The starting design is a 64-residue minibinder with both strands and helices, and the prediction cannot settle on how it sits against its target, an AsnC family transcriptional regulator. All structures and binding outcomes here are computed, not measured.

Target: MTHIDDFDLKILTLLEANGRLTNQELSDLVGLSASQCSRRRINLEQANLILGYHARLAPDAVGLSMIGLIEVRLINHTTEYVTSFHRMVEEESAIVDAWKTTGDADYLLKVAVADLASLSALISQLVAGHRSVAHIKTAVVLDRLKENGVMMSPPVNTRQ

Starting design: GTVTKEVKDGMLIVTVDIDEDDTDEDRAEAAFQNAISLSRGIIENGDPKYVDKGKNLLEELLAQ

Folding the sequences together gives this model.
């Protein structure tokens, strides 16, 4: 297990909030030299405690604003069917999150597509594209209130 | 396979059950009926953001 100290934790917390912080800005905030911050940042990346840096896009920026939540249950949990389903998840870029869950369903998928036709096509692929799936339950997200700790919907002052 | 639709208290849920013995043709039909049910459900839900998108898709599907 990689050991991190309080400075490393502070760097992680700051970078989670703003991944564009420079080593000098980290230095000012953390109280270490910029070279120390640089070295610690690289070590955290190499230890896979920082998995990468990404821009968070507004829904309309790339036209993928329709979100579906899809519960999936497999026919059975043989290695063949599980492996096939996981490969399908890996290959389908429209699936932006996938979780194996407790309960009646085996998986919950979050999908991001441009329109209802694209959502239907994805569901058709899940239903007809391979024999691993026994049950699909689809909900369309009508309003995105909060994601990854960030409010997405307009505040209450959008009344009327 | 069977496809069911539920619109309850502003929620749209479309469920597809696939029988182990379903043929590829049965699965394609279930996928088509799922698309129909999703389109109709969005129209019935009435959210202005999506109603026209649902009508457009339904019109395309029924024209096949």
């Amino acid at each position: 297990m990689t050991h991190i100290d309080d400075f490393d934790l502070k760097i992680l917390t700051l970078l989670e909030a703003n991944g564009r912080l420079t080593n000098q800005e980290l230095s000012d905030l953390v109280g270490l030299s910029a070279s120390q911050c640089s070295r610690r940042r690289i070590n955290l990346e190499q230890a896979n405690l920082i998995l990468g840096y990404h821009a968070r896009l507004a829904p309309d920026a790339v036209g993928l604003s329709m979100i579906g939540l899809i519960e999936v249950r497999l026919i059975n949990h043989t290695t063949e069917y599980v492996t096939s389903f996981h490969r399908m998840v890996e290959e389908e870029s429209a699936i932006v999150d996938a979780w194996k869950t407790t309960g009646d369903a085996d998986y919950l998928l979050k999908v991001a597509v441009a329109d209802l036709a694209s959502l239907s096509a994805l569901i058709s692929q899940l239903v007809a594209g391979h024999r691993s799936v026994a049950h699909i339950k689809t909900a369309v997200v009508l309003d995105r209130l909060k994601e990854n700790g960030v409010m997405m919907s307009p505040p209450v002052n959008t009344r009327q | 396979g069977t496809v069911t639709k539920e619109v309850k208290d502003g929620m749209l849920i479309v469920t597809v059950d696939i029988d182990e013995d379903d043929t590829d043709e049965d699965r394609a039909e279930a996928a088509f009926q799922n698309a129909i049910s999703l389109s109709r459900g969005i129209i019935e839900n009435g959210d202005p953001k999506y109603v026209d998108k649902g009508k457009n898709l339904l019109e395309e599907l029924l024209a096949q």

Each mutant is made from the working design, the best so far, and replaces it only if predicted to bind better.

Binder Arg27, in the first helix, has no contacts that can be assigned. How does R27N compare with the working design in predicted affinity?

Result: It falls short. Neither version docks reliably, so contacts cannot explain the drop.

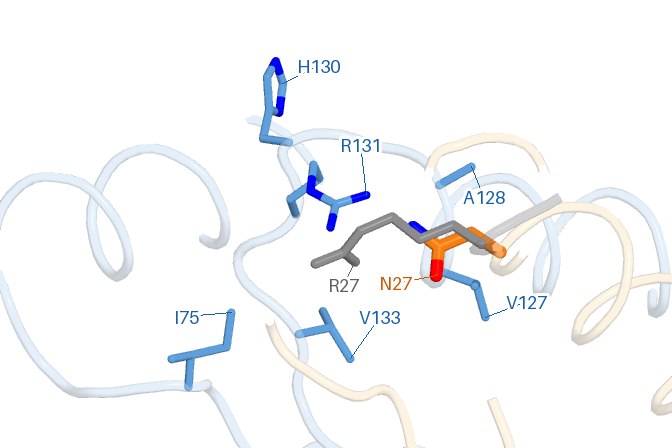
R27N near target Val127, Ala128 and Val133, with the old side chain gray, the new one orange and target residues blue. These views use one predicted model apiece and draw its polar contacts as dashes; the discussion ignores those that don't recur across predictions.

Would you expect D17L+E20M, which replaces acidic residues in the binder's second strand and a loop with hydrophobic ones, to loosen its hold?

Result: Yes, the predicted hold loosens. The placement remains uncertain, and neither swap can be blamed alone.

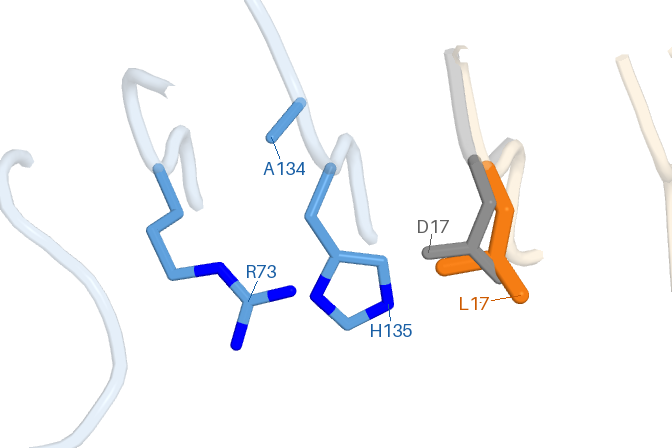
D17L near target Arg73, Ala134 and His135.

Which way does predicted binding move with I13Q, a polar swap in the binder's second strand?

Result: It stays about flat, still without a settled position on the target.

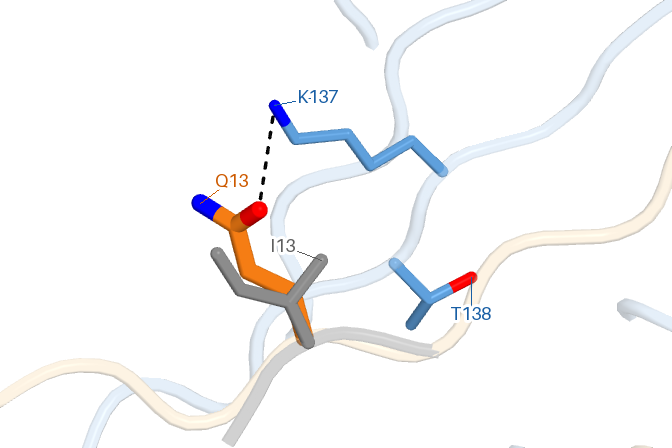
I13Q near target Lys137 and Thr138.

Following S39I, which adds hydrophobic bulk to its first helix, how does the binder compare with the working design?

Result: It is predicted to bind worse, and there is no dependable structure to show why.

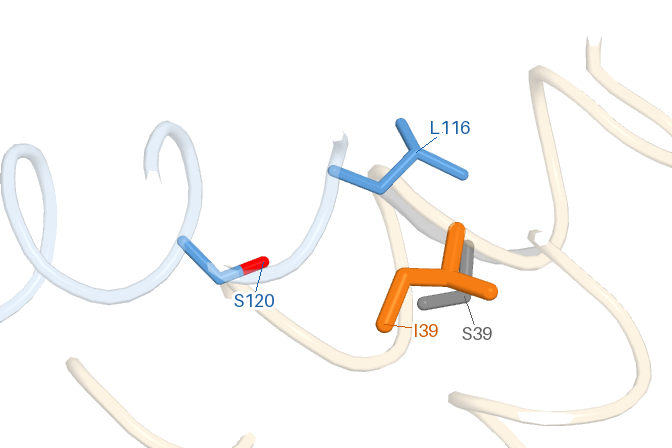
S39I near target Leu116 and Ser120.

Should N45L, which trades an amide for a hydrocarbon in the same helix, be expected to bind worse?

Result: No, it should bind better, and it becomes the working design. The binder now takes a definite position, with its Leu45 against target Leu142. Leucine probably covers that hydrophobic loop residue better than polar asparagine can.

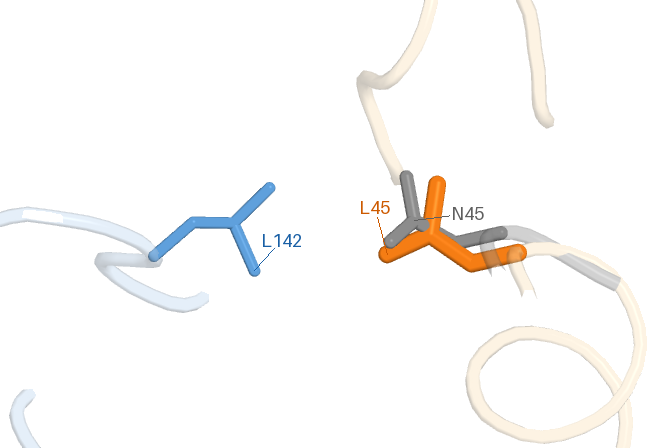
N45L near target Leu142.

Binder Val14, in the second strand, shares a backbone hydrogen bond with target Thr138. How does V14S compare in predicted affinity?

Result: It trails the working design. The bond survives, but binder Ile18 loses its packing on target Val133, as does binder Leu38 on target Ser120. Valine favors strands and may brace the fold that positions both.

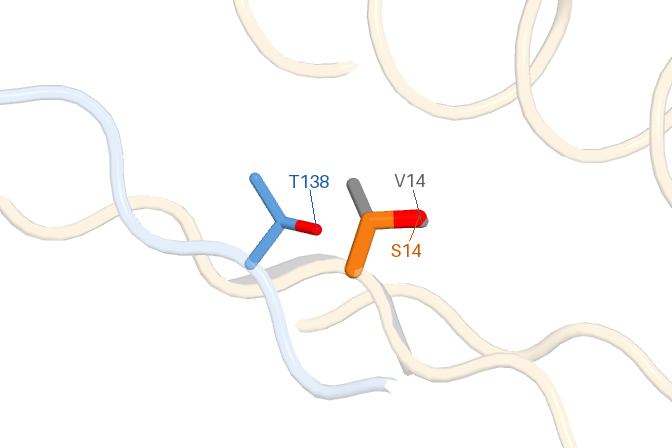
V14S near target Thr138.

Would you expect V14Y+A35Q to loosen the hold? It changes that same valine and binder Ala35, which grazes target Ser120 from the first helix.

Result: Yes, the predicted hold loosens greatly, and the binder no longer docks reliably. Either larger side chain might crowd the fold, but their effects cannot be separated.

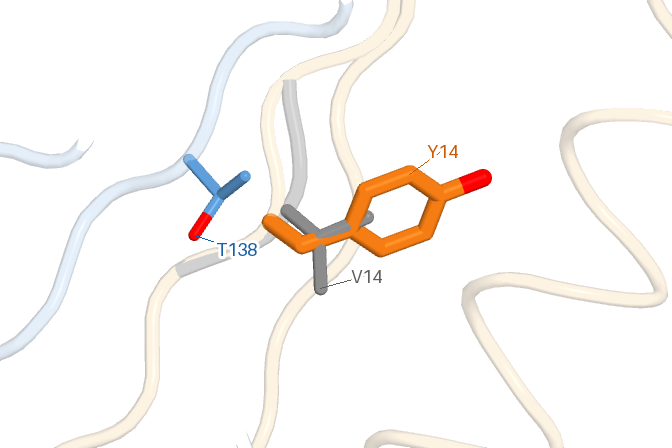
V14Y near target Thr138.

Binder Thr15, in the second strand, lightly touches target His135, Ile136 and Lys137. Where does predicted binding go with T15S?

Result: Almost nowhere, so threonine stays. Serine keeps those light contacts, and binder Val16 gains a backbone hydrogen bond to target His135. Threonine's methyl group seems to matter little.

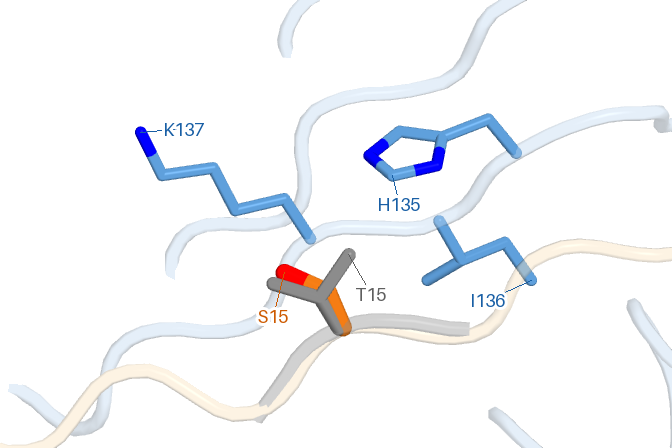
T15S near target His135, Ile136 and Lys137.

Binder Leu38, in the first helix, rests on target Ser120. Following L38K, how does the binder compare?

Result: It is predicted to bind far worse and loses its defined placement. A likely cause is the cost of burying a charge against a largely hydrophobic part of the target.

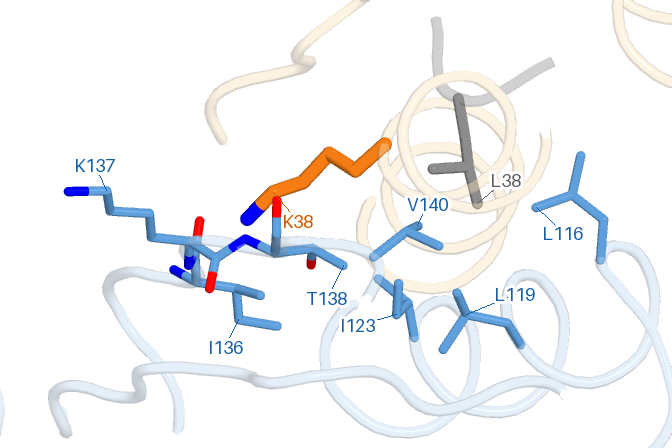
L38K laid onto the earlier design's pose, near target Leu116, Leu119, Ile123 and Val140.

Should L38F, which puts an aromatic ring in place of that leucine, be expected to bind worse?

Result: Yes, predicted binding weakens. Binder Phe38 packs against target Leu116, Leu119 and Val140, but the salt bridge from binder Lys49 to target Asp143 disappears. The ring suits the greasy surface, yet its bulk may shift the binder.

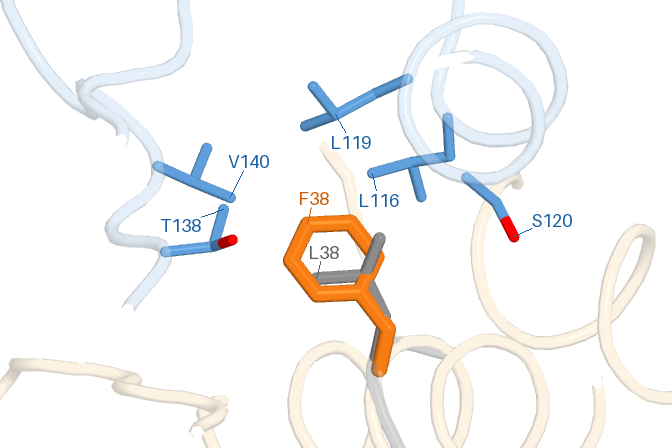
L38F near target Leu116, Leu119 and Val140.

Binder Lys53, in the second helix, just reaches target Met66 and Leu116. How does K53Q compare in predicted affinity?

Result: It far outperforms the working design and takes its place. Binder Gln53 nestles against target Asp115 and Leu116 and hydrogen-bonds to the latter's backbone. The shorter, neutral amide appears to have the reach and geometry that this backbone needs.

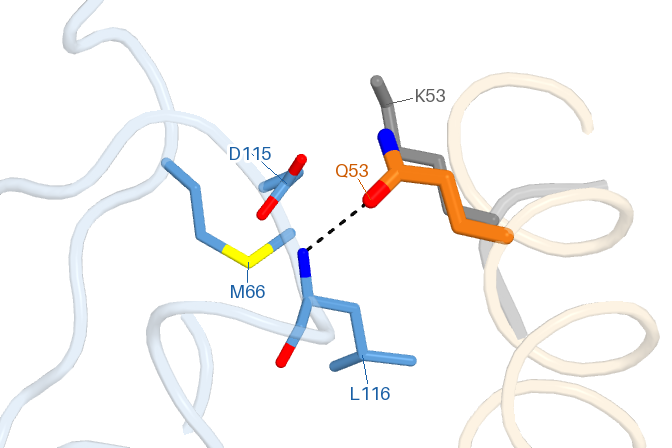
K53Q near target Met66, Asp115 and Leu116.

Would you expect Q53I, which puts a branched hydrocarbon in place of that amide, to loosen the hold?

Result: Yes, the modelled hold loosens sharply. Binder Ile53 still meets target Leu116, but the hydrogen bond and the packing on target Asp115 are gone. Binder Leu38 also stops packing on target Leu116 and Leu119. Hydrophobic contact alone apparently cannot replace the polar anchor.

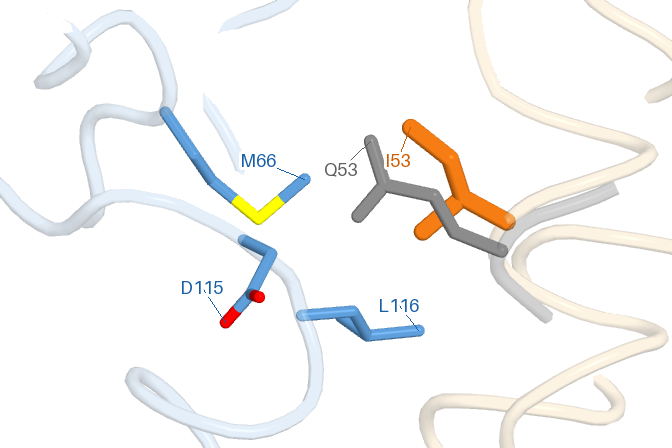
Q53I near target Met66, Asp115 and Leu116.

Binder Asn34, in the first helix, brushes target Ile123, and binder Gly54, in the second, brushes target Leu116. Which way does predicted binding move with N34S+G54Y?

Result: Steeply downward, leaving no reliable docking. Tyrosine may not fit in the space glycine occupies, though the serine swap could contribute.

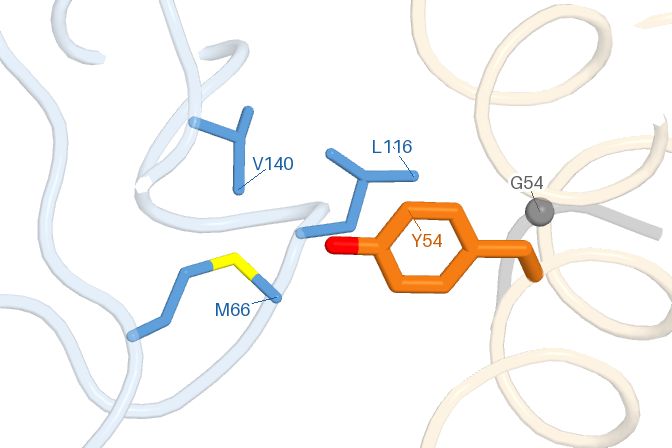
G54Y near target Met66, Leu116 and Val140.

Binder Ala30, in the first helix, grazes target Val127, while binder Tyr50, in a loop, lies against target Met66 and Leu142. Following A30L+Y50L, how does the binder compare?

Result: It is predicted to bind better, and both swaps are kept. Binder Leu30 only grazes target Val127, and binder Leu50 skims target Met66, Val140 and Leu142. Binder Glu20 and Arg27 lose their packing on target Ile75 and Ala128, respectively. These contacts do not explain the gain, and neither swap can take sole credit.

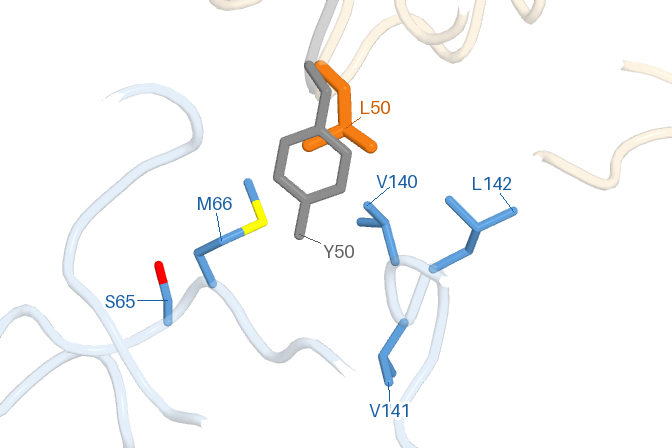
Y50L near target Met66, Val140 and Leu142.

Binder Asp17 hydrogen-bonds to target His135 from the second strand, and binder Ala28 just reaches target Ala128 from the first helix. Should D17V+A28S be expected to bind worse?

Result: No, the prediction is about the same, and the working design stands. Binder Ser28 keeps the light contact, while binder Val17 and Thr15 now pack against target His135, perhaps offsetting the lost hydrogen bond.

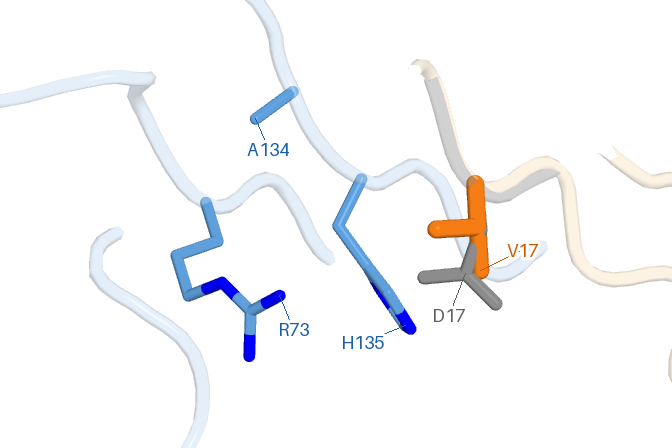
D17V near target Arg73, Ala134 and His135.

Binder Lys49, in a loop, forms a salt bridge with target Asp143 and a hydrogen bond to the backbone of target Leu142. How does K49E compare in predicted affinity?

Result: It closely matches the working design, which keeps lysine. Glutamate makes no lasting target contact, so lysine's bonds seem to add little, possibly because water competes for them.

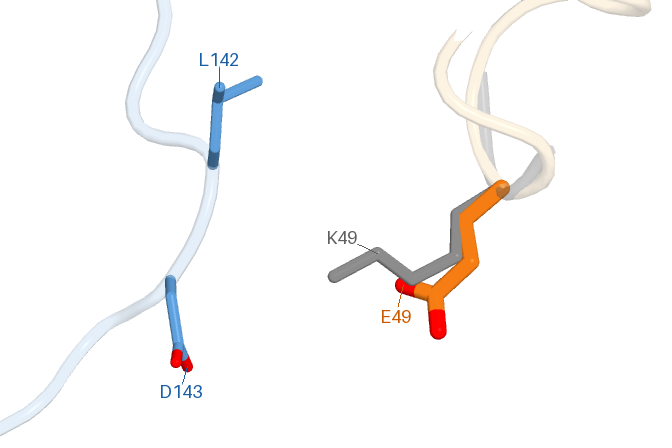
K49E near target Leu142 and Asp143.

Binder Thr15 skims target His135 through Lys137, and binder Leu45 rests on target Leu142. Would you expect T15V+L45P to loosen the hold?

Result: Yes, the predicted hold is far looser. Binder Val15 packs on target Lys137 and binder Arg27 regains target Ala128, but binder Pro45 has no stable contact and binder Ile13 loses its packing on target Ala139. Proline plausibly disturbs the helix as well as removing leucine's contact, although neither swap is tested alone.

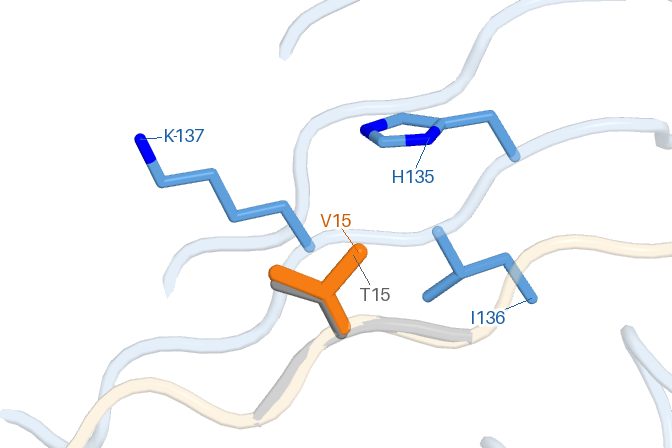
T15V near target His135, Ile136 and Lys137.

The best design overall carries A30L+N45L+Y50L+K53Q. It has a confidently modelled interface and is predicted to bind far better than the start.

Final design: GTVTKEVKDGMLIVTVDIDEDDTDEDRAELAFQNAISLSRGIIELGDPKLVDQGKNLLEELLAQ

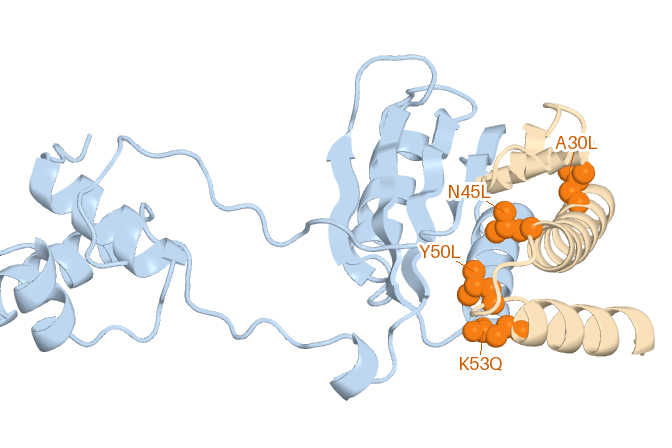
The final complex, with the target pale blue, the binder pale orange and side chains that differ from the start as orange spheres.

What does this target want from a binder? The predictions favor a strand paired with the target's own: binder Val14, Val16 and Ile18 make backbone hydrogen bonds with target Thr138, Ile136 and Ala134, respectively. Beside it, they favor aliphatic side chains on the target's hydrophobic surface. Binder Leu38, Ile42 and Leu57 gather around target Leu116, binder Val16, Ile18 and Ala31 cover target Val127, and binder Leu45 meets target Leu142.

The best-supported polar contact runs from binder Gln53 to the backbone of target Leu116, and both lysine and isoleucine fare far worse in its place. Binder Arg27 also bonds to the target backbone, at Val127 and Val133, while the salt bridge from binder Asp24 to target Arg131 is untested. Binder positions 15 and 49 tolerate serine and glutamate, respectively.

On the binder, the predictions argue against lysine or phenylalanine at 38, serine at 14 and asparagine at 45. Paired swaps suggest, less firmly, avoiding proline at 45 and added bulk at 14, 35 or 54.